# Shaping a minibinder against an archaeal HEPN domain protein

A tyrosine on one of the target's helices is the landmark of this site, with several binder side chains gathered against it. The target is an archaeal HEPN domain-containing protein, and the binder is a helical minibinder of 93 residues. Every structure and effect on binding here is a computed estimate, and none has been measured.

Target sequence: MSNLEEATRWLKQGERDLGAAMVLMDKEFYESACFHAQQASEKALKSLLFMKGQRTIITHSTRELFREVKKVIPEFKDLGRASMELDKHYIPPRYPDAFPSGSPFEYYTKEDADKCIKYAESILAEVRNFLAK

Starting binder: SEKKLKMLRRLVKKLQTLMVDLLDQALQKFKKKNPNPSPKAIAEYDKYIDRFLRELYKQSKKALKIKENGDDDEDEDDKLVAAVSEIMIKKFQ

Folding the sequences together gives this model.
């Protein structure tokens, strides 16, 4: 699989997570919407790193992924704030059974979900711009 | 009540900011010590982060419970966040 084919596959997965986030917001599952917005952005940023030939990515942090993207694509839009805010909504894959529905911070609102989706939209739009080149 | 929920949400946002900052510090420290990490080092780092997040969520829930029983006082928020941070640094530094 070429670097571009791998990157395209990751971005497509990110697009599906963004679509899921929008549906979840419309259904008032705001915690889940924020999680999927974070997942969408993580996958999109990873897609650019794979396109640039990185073989090992050890982090789920959208802030760190953004920093790595800026190193290899200095002209990438400054989305540091969006990337940092989305990091707040990452859920570890081995989350304990005591929290089966997601984040232990269950005080999510529509405003939180709206911000998360807007941050993710900004990140995916910029990633699409560079991947389409 | 709605006022109590707004109070708790304010603390949640501060705790989430703490989480992001502490995770970033842990990652930068790992990268400095492991510029070309082995699969074993990566696996150990993943286990460390899992333990870290489980403890942070535990301490955050305790802080939120204390806040739920208290008054609307933003200075209390900062003290609770500082207490969580101190515990996490002591256990994971």
């Amino acid at each position: 699989m070429s670097n571009l084919e791998e990157a395209t596959r990751w971005l497509k997965q990110g697009e599906r997570d963004l679509g899921a986030a929008m549906v979840l917001m419309d259904k008032e599952f705001y915690e889940s919407a924020c999680f999927h917005a974070q997942q969408a952005s993580e996958k999109a940023l990873k897609s650019l790193l794979f396109m640039k030939g990185q073989r090992t990515i050890i982090t789920h942090s959208t802030r760190e992924l953004f920093r790595e993207v800026k190193k290899v694509i200095p002209e990438f839009k400054d989305l540091g704030r969006a990337s940092m805010e989305l990091d707040k909504h990452y859920i570890p894959p081995r989350y304990p059974d005591a929290f089966p529905s997601g984040s232990p911070f269950e005080y999510y609102t529509k405003e939180d979900a709206d911000k998360c989706i807007k941050y993710a939209e900004s990140i995916l739009a910029e990633v699409r711009n560079f991947l389409a080149k | 009540s709605e006022k109590k929920l707004k109070m708790l949400r304010r603390l949640v946002k501060k705790l989430q900011t703490l989480m992001v900052d502490l995770l970033d510090q842990a990652l930068q420290k790992f990268k400095k010590k492991n510029p070309n990490p082995s699969p074993k080092a990566i696996a150990e780092y993943d286990k460390y982060i899992d333990r870290f997040l489980r403890e942070l969520y535990k301490q955050s829930k305790k802080a939120l419970k204390i806040k739920e029983n208290g008054d609307d006082d933003e200075d209390e928020d900062d003290k609770l966040v500082a207490a969580v941070s101190e515990i996490m640094i002591k256990k994971f530094q």

That landmark is the target's Tyr107. The binder's first helix runs from there past the target's Lys88 to a charged patch around Arg63 and Glu64, while its second helix meets the target loop containing Pro92 and Tyr95. Each step mutates the binder and compares the result with the reference, the best design so far.

## 1. Leu8Arg, Leu15Ala and Leu27Arg

In the first helix, Leu8 rests on the target's Tyr107, Leu15 grazes its Phe105, and Leu27 lies against its Ile58 and Glu64. With Leu8Arg, Leu15Ala and Leu27Arg, the predicted association seems to deteriorate, so the start remains the reference.

Arg8 still meets Tyr107, but Ala15 has no steady partner and Arg27 only brushes the target. Losing hydrophobic cover over Ile58 is a plausible cost, though the mutations cannot be judged separately.

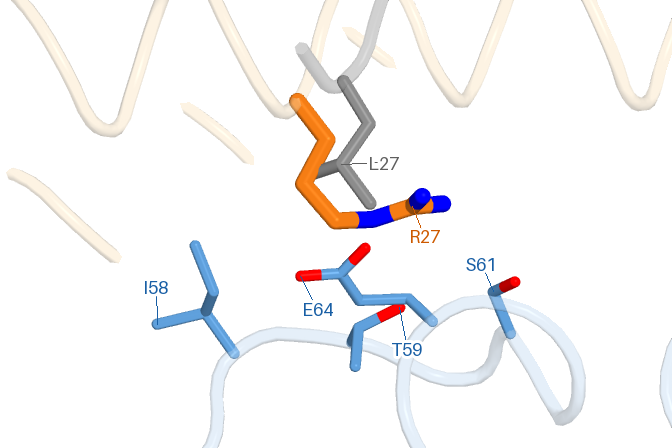
Leu27Arg near the target's Ile58, Thr59, Ser61 and Glu64, with the old side chain gray, the new one orange and target residues blue. Each close-up shows one of several predicted models, with close polar atoms joined by dashes; the text counts only contacts that most of the models share.

## 2. Arg9Ala and Leu27Ile

Arg9 packs against the target's Tyr107 and Thr109, hydrogen-bonds to the Tyr107 backbone and forms a salt bridge with its Asp112. Leu27 covers the target's Ile58. The Arg9Ala and Leu27Ile variant's predicted engagement fades sharply, and it is dropped.

No reliable bound arrangement emerges. Alanine cannot supply arginine's reach or charge, which makes it the likelier culprit, but the branched isoleucine may contribute.

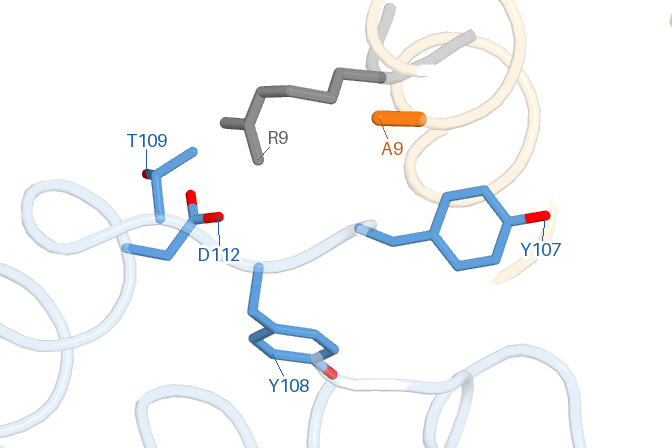
Arg9Ala beside the target's Tyr107, Tyr108, Thr109 and Asp112.

## 3. Glu86Asp

Glu86, in the third helix, has no lasting contact with the target. If the binder is given Glu86Asp, it is expected to bind about as well as before, and the reference is unchanged.

Asp86 also stays clear of the target. Shortening a side chain away from the interface while keeping its charge presumably matters little.

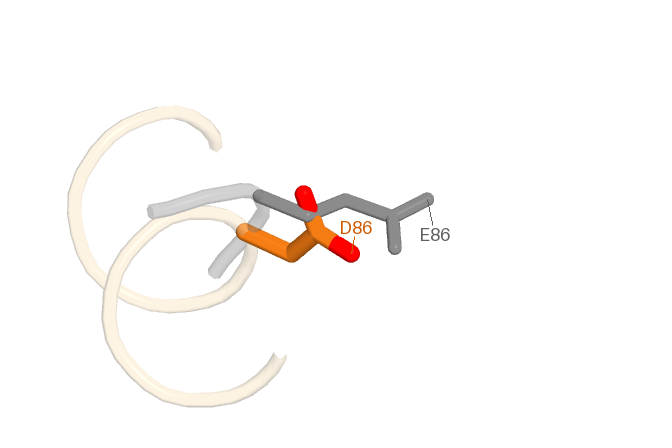
Glu86Asp, with no target residue close enough to draw.

## 4. Asp24Glu and Lys31Tyr

Asp24 forms salt bridges with the target's Arg63 and Arg67, close to the like charge of its Glu64. Lys31 pairs with the target's Glu64 and Glu68, near its Lys71. Swapping in Asp24Glu and Lys31Tyr is predicted to leave a weaker binder, so neither is kept.

Glu24 retains the bridges but presses against Glu64, while Tyr31 gives up charge pairing to lie on Ile58. Together they probably leave the target's acidic side chains less well compensated.

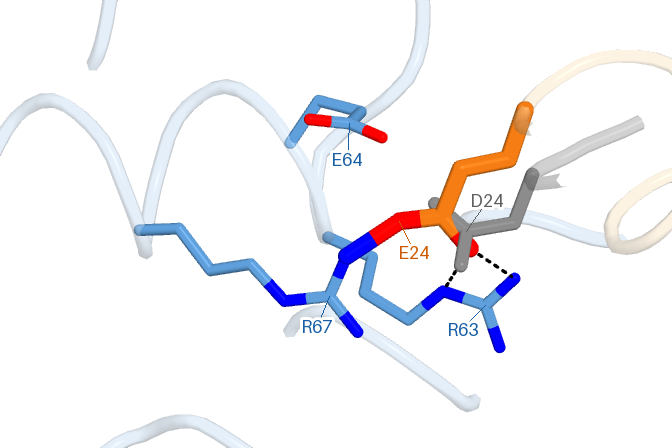
Asp24Glu among the target's Arg63, Glu64 and Arg67.

## 5. Phe30Ile and Arg54Gln

Phe30 sits on the target's Ile58, and Arg54, in the second helix, skims its Arg94 and Tyr95. The modelled interaction suffers with Phe30Ile and Arg54Gln, and the reference stands.

Gln54 settles against Tyr95, but Ile30 hardly reaches Ile58. Thinner hydrophobic packing may outweigh the added contact, although neither mutation is tested alone.

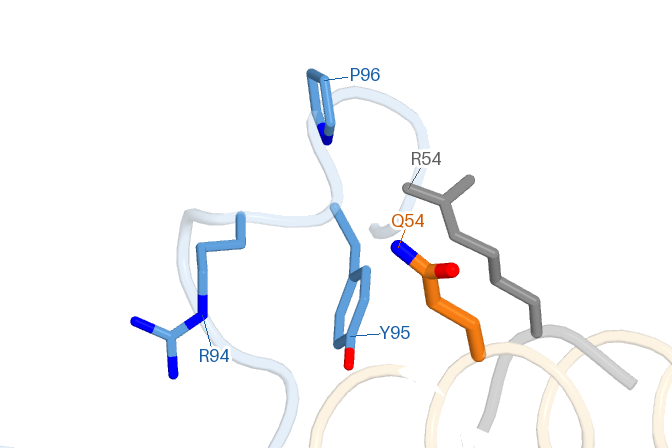
Arg54Gln next to the target's Arg94, Tyr95 and Pro96.

## 6. Gln28Asn

Gln28 hydrogen-bonds to the target's Glu64. With Gln28Asn, the predicted association seems to deteriorate greatly, and glutamine stays.

The variant has no dependable placement on the target. Asparagine carries the same amide on a shorter stem, so it may fall short of Glu64. It is also less favorable in helices.

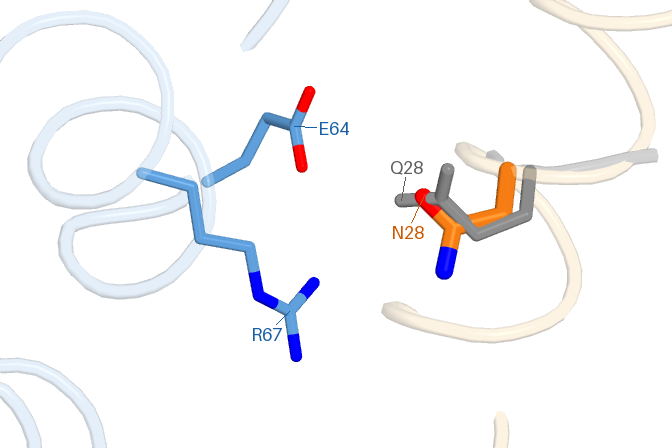
Gln28Asn, laid onto the earlier design's pose, near the target's Glu64 and Arg67.

## 7. Gln28Arg

Here the same glutamine, bonded to the target's Glu64, becomes longer and positively charged. The Gln28Arg variant's modelled engagement fades, and it is set aside.

Despite the opposite charge nearby, Arg28 finds no steady partner. Since both a shorter and a longer replacement fare worse, the position seems to depend on glutamine's particular reach and geometry.

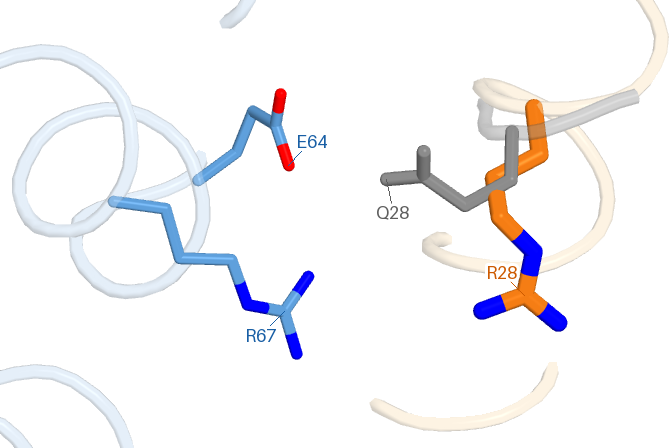
Gln28Arg near the target's Glu64 and Arg67.

## 8. Arg9Ser

This step changes only Arg9, which touches the target's Tyr107, Thr109 and Asp112. If the binder is given Arg9Ser, it is predicted to bind far worse, so arginine is retained.

As in step 2, the complex cannot be placed with confidence. This time the loss belongs to position 9 alone, suggesting that a small side chain cannot replace arginine's combination of packing and polar contacts.

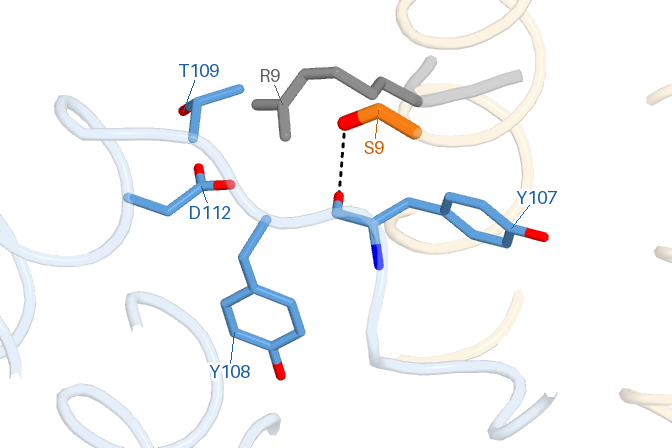
Arg9Ser beside the target's Tyr107, Tyr108, Thr109 and Asp112.

## 9. Met19Arg, Leu53Asn and Leu64Tyr

Met19 leans on the target's Lys88, Leu53 rests on its Pro92, and Leu64 just brushes its Phe105 and Tyr107. Swapping in Met19Arg, Leu53Asn and Leu64Tyr is expected to make a stronger binder, which becomes the reference.

Arg19 hydrogen-bonds to the backbone of the target's Lys88 and Tyr90, Asn53 meets its Tyr95, and Tyr64 packs against its Phe99 and Pro100. The binder's Leu8 and Val12 also gain Pro100, although Arg9 and Gln16 lose hydrogen bonds to the target's Tyr107 and Tyr108. Exposed backbone carbonyls suit arginine, and proline suits an aromatic ring, so a better grip on the loop probably explains the shared gain.

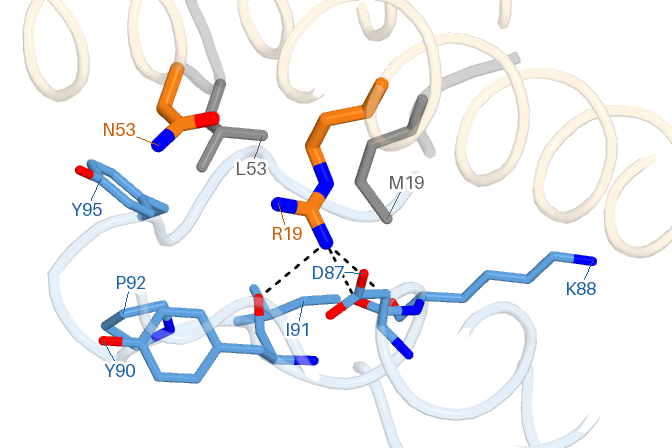
Met19Arg and Leu53Asn with the target's Asp87, Lys88, Tyr90, Ile91, Pro92 and Tyr95.

## 10. Asp50Gln and Arg54Tyr

In the new reference, Asp50 forms a salt bridge with the target's Arg94 and hydrogen-bonds to its Tyr95. Arg54 lies on Tyr95, near the like charge of Arg94. The predicted interaction suffers badly with Asp50Gln and Arg54Tyr, and both are discarded.

Gln50 offers Arg94 only a neutral hydrogen bond, Tyr54 stays on Tyr95, and the binder's Arg19 loses its bond to the target's Lys88 backbone. The missing salt bridge may be responsible, but the bulky tyrosine could share the blame.

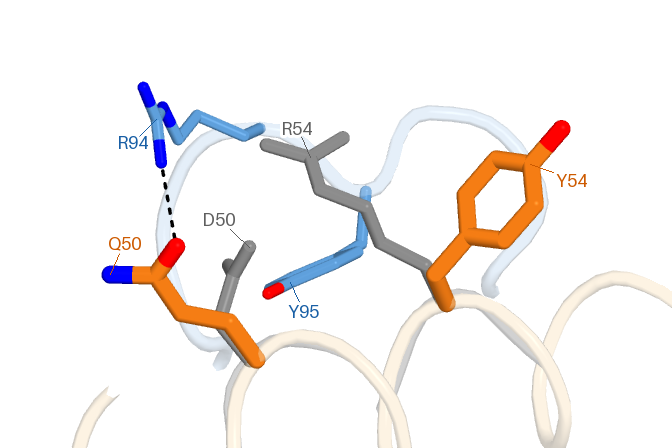
Asp50Gln and Arg54Tyr facing the target's Arg94 and Tyr95.

## 11. Gln16Arg and Arg54Lys

Gln16 now packs only against the target's Lys88, and Arg54 still sits on its Tyr95 near Arg94. With Gln16Arg and Arg54Lys, the predicted association seems to improve, and both enter the reference.

Arg16 forms a salt bridge with the target's Asp97, hydrogen-bonds to its Tyr108 and packs along its Lys88, Phe99 and Tyr108. The binder's Arg19 now pairs with Asp97 too. Lys54 keeps Tyr95 without crowding Arg94. Better charge matching at either position could account for the gain.

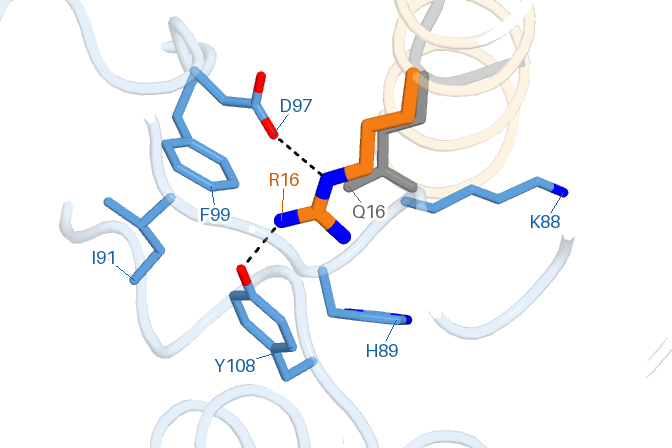
Gln16Arg among the target's Lys88, His89, Ile91, Asp97, Phe99 and Tyr108.

## 12. Arg19His

Arg19 bonds to the backbone of the target's Lys88 and Tyr90 and pairs with its Asp97. The Arg19His variant's computed engagement fades, so arginine stays.

His19 makes no stable contact, and the binder's Arg16 also loses its bridge to Asp97. Histidine is shorter and mostly neutral, so it probably cannot support this network. This single mutation gives direct evidence for the value of Arg19.

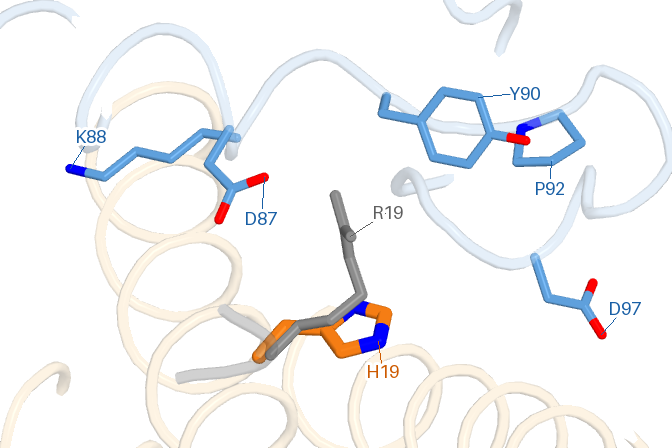
Arg19His near the target's Asp87, Lys88, Tyr90, Pro92 and Asp97.

## 13. Tyr57Arg

Tyr57, in the second helix, now lies against the target's Asp97 and Ala98. If the binder is given Tyr57Arg, it is predicted to bind better, and this variant becomes the reference.

Arg57 keeps the Ala98 contact and hydrogen-bonds to the backbone of the target's Pro96 and Asp97. The binder's Arg19 also packs against the target's Pro92 and Asp97. The loop's carbonyls seem better served by arginine's hydrogen-bond donors than by a ring.

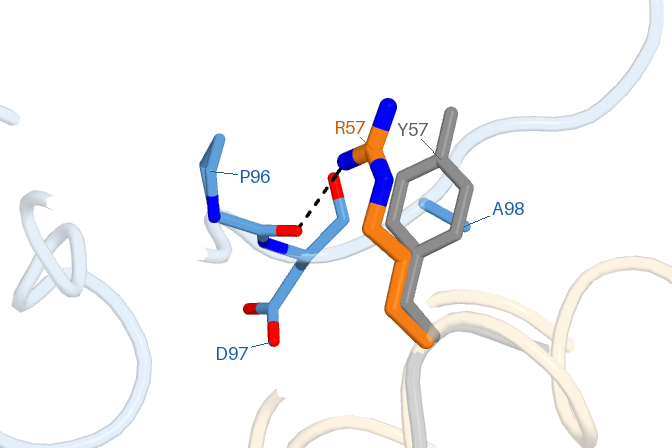
Tyr57Arg against the target's Pro96, Asp97 and Ala98.

## 14. Leu5Val and Arg57Phe

Leu5 rests on the target's Tyr107, while Arg57 holds the backbone of its Pro96 and Asp97. Swapping in Leu5Val and Arg57Phe is predicted to leave a much weaker binder, and neither carries forward.

Val5 still touches Tyr107. Phe57 packs on the target's Ile91, Tyr95 and Ala98, but its ring cannot donate hydrogen bonds, and the binder's Arg16 loses its bridge to Asp97. This fits the preference seen in step 13, though valine may add to the loss.

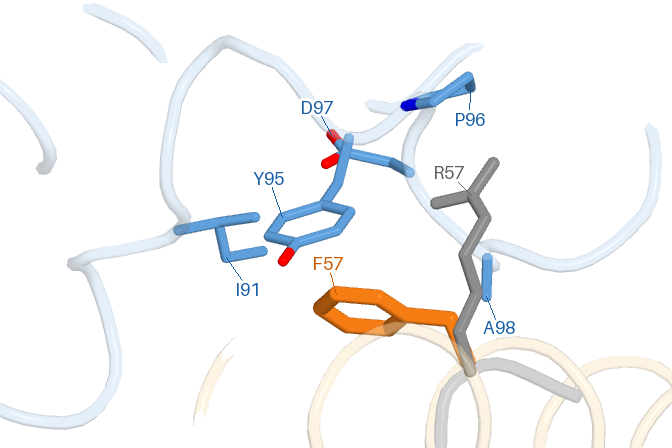
Arg57Phe with the target's Ile91, Tyr95, Pro96, Asp97 and Ala98.

## 15. Val20Arg, Asp24Glu and Lys61Ser

Val20 packs on the target's Asp87 and Lys88, Asp24 pairs with its Arg67 near Glu64, and Lys61 touches its Ala98. The modelled interaction suffers heavily with Val20Arg, Asp24Glu and Lys61Ser, leaving the reference in place.

Arg20 brings positive charge close to the target's Arg63 and Lys88, and Ser61 scarcely reaches Ala98. Glu24 adds a bridge to Arg63 but remains near Glu64. Repulsion and lost packing are plausible causes. As in step 4, Asp24Glu has company, so its own effect is unknown.

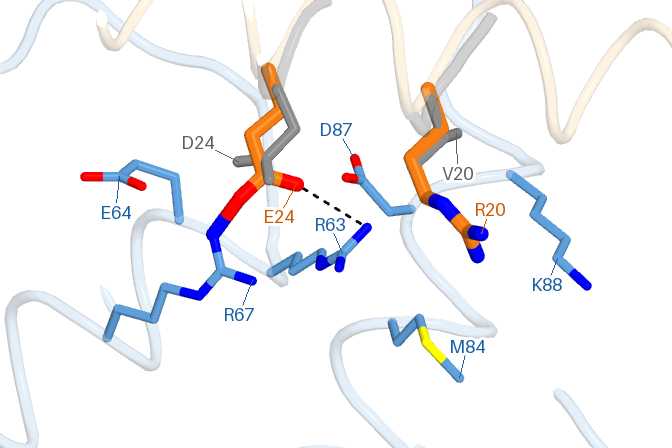
Val20Arg and Asp24Glu near the target's Arg63, Glu64, Arg67, Met84, Asp87 and Lys88.

## 16. Thr17Ile and Phe30Tyr

Thr17 hydrogen-bonds to the target's Lys88, and Phe30 covers its Ile58. With Thr17Ile and Phe30Tyr, the predicted association seems to deteriorate, and neither is adopted.

Ile17 touches Lys88 without the hydrogen bond, while Tyr30 keeps the Ile58 contact. Losing the threonine hydroxyl is the more visible cost, but the tyrosine's effect is not separated from it.

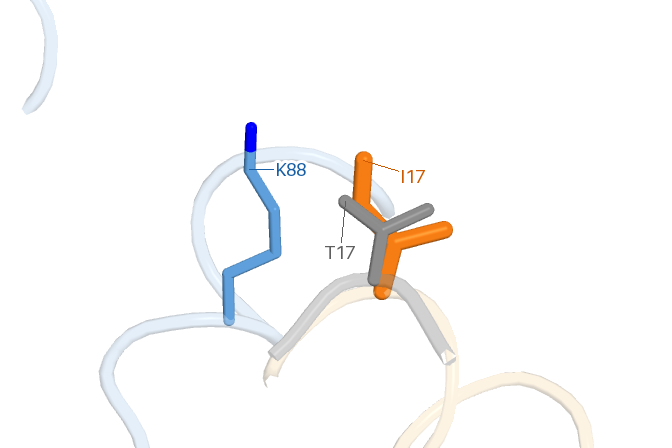
Thr17Ile beside the target's Lys88.

## What this target wants from a binder

The best design is the reference from step 13, carrying Gln16Arg, Met19Arg, Leu53Asn, Arg54Lys, Tyr57Arg and Leu64Tyr. It is predicted to bind far better than the start, with a confidently modelled interface.

Final binder: SEKKLKMLRRLVKKLRTLRVDLLDQALQKFKKKNPNPSPKAIAEYDKYIDRFNKELRKQSKKAYKIKENGDDDEDEDDKLVAAVSEIMIKKFQ

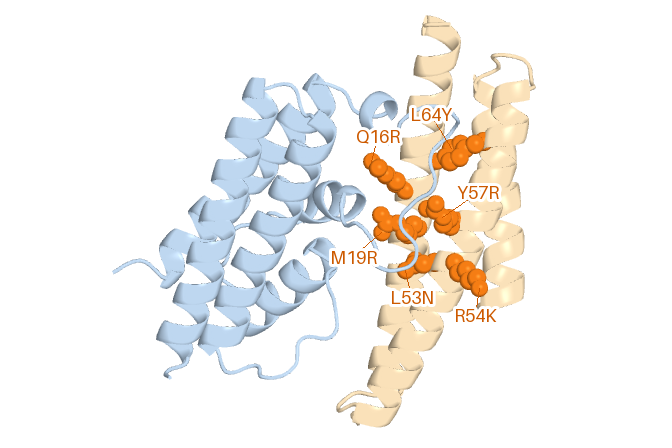
The whole final complex, with the target pale blue, the binder pale orange and side chains that differ from the start as orange spheres.

The predictions favor long, positive hydrogen-bond donors facing the target's stretch from Lys88 to Asp97. Single mutations support the binder's Arg19 and Arg57, and Arg16 joins them around Asp97. They also support Arg9 against the target's Tyr107 and Gln28 at its Glu64.

The other preferences rest on combined mutations or modelled contacts. Nonpolar Leu5, Leu8 and Val12 surround the target's Tyr107, aromatic Tyr64 covers its Phe99 and Pro100, and Leu27, Phe30 and Ile42 cover its Ile58. On the polar side, the binder's Asp50 pairs with the target's Arg94, Asp24 with Arg67, and Lys31 with Glu64 and Glu68, while Thr17 bonds to Lys88.

The predictions disfavor small residues at binder position 9, shorter or longer substitutes for Gln28, histidine at 19 and aromatic rings at 57. More tentatively, they warn against positive charge at position 20, losing the acid at 50 and thinning the hydrophobic cover over the target's Ile58.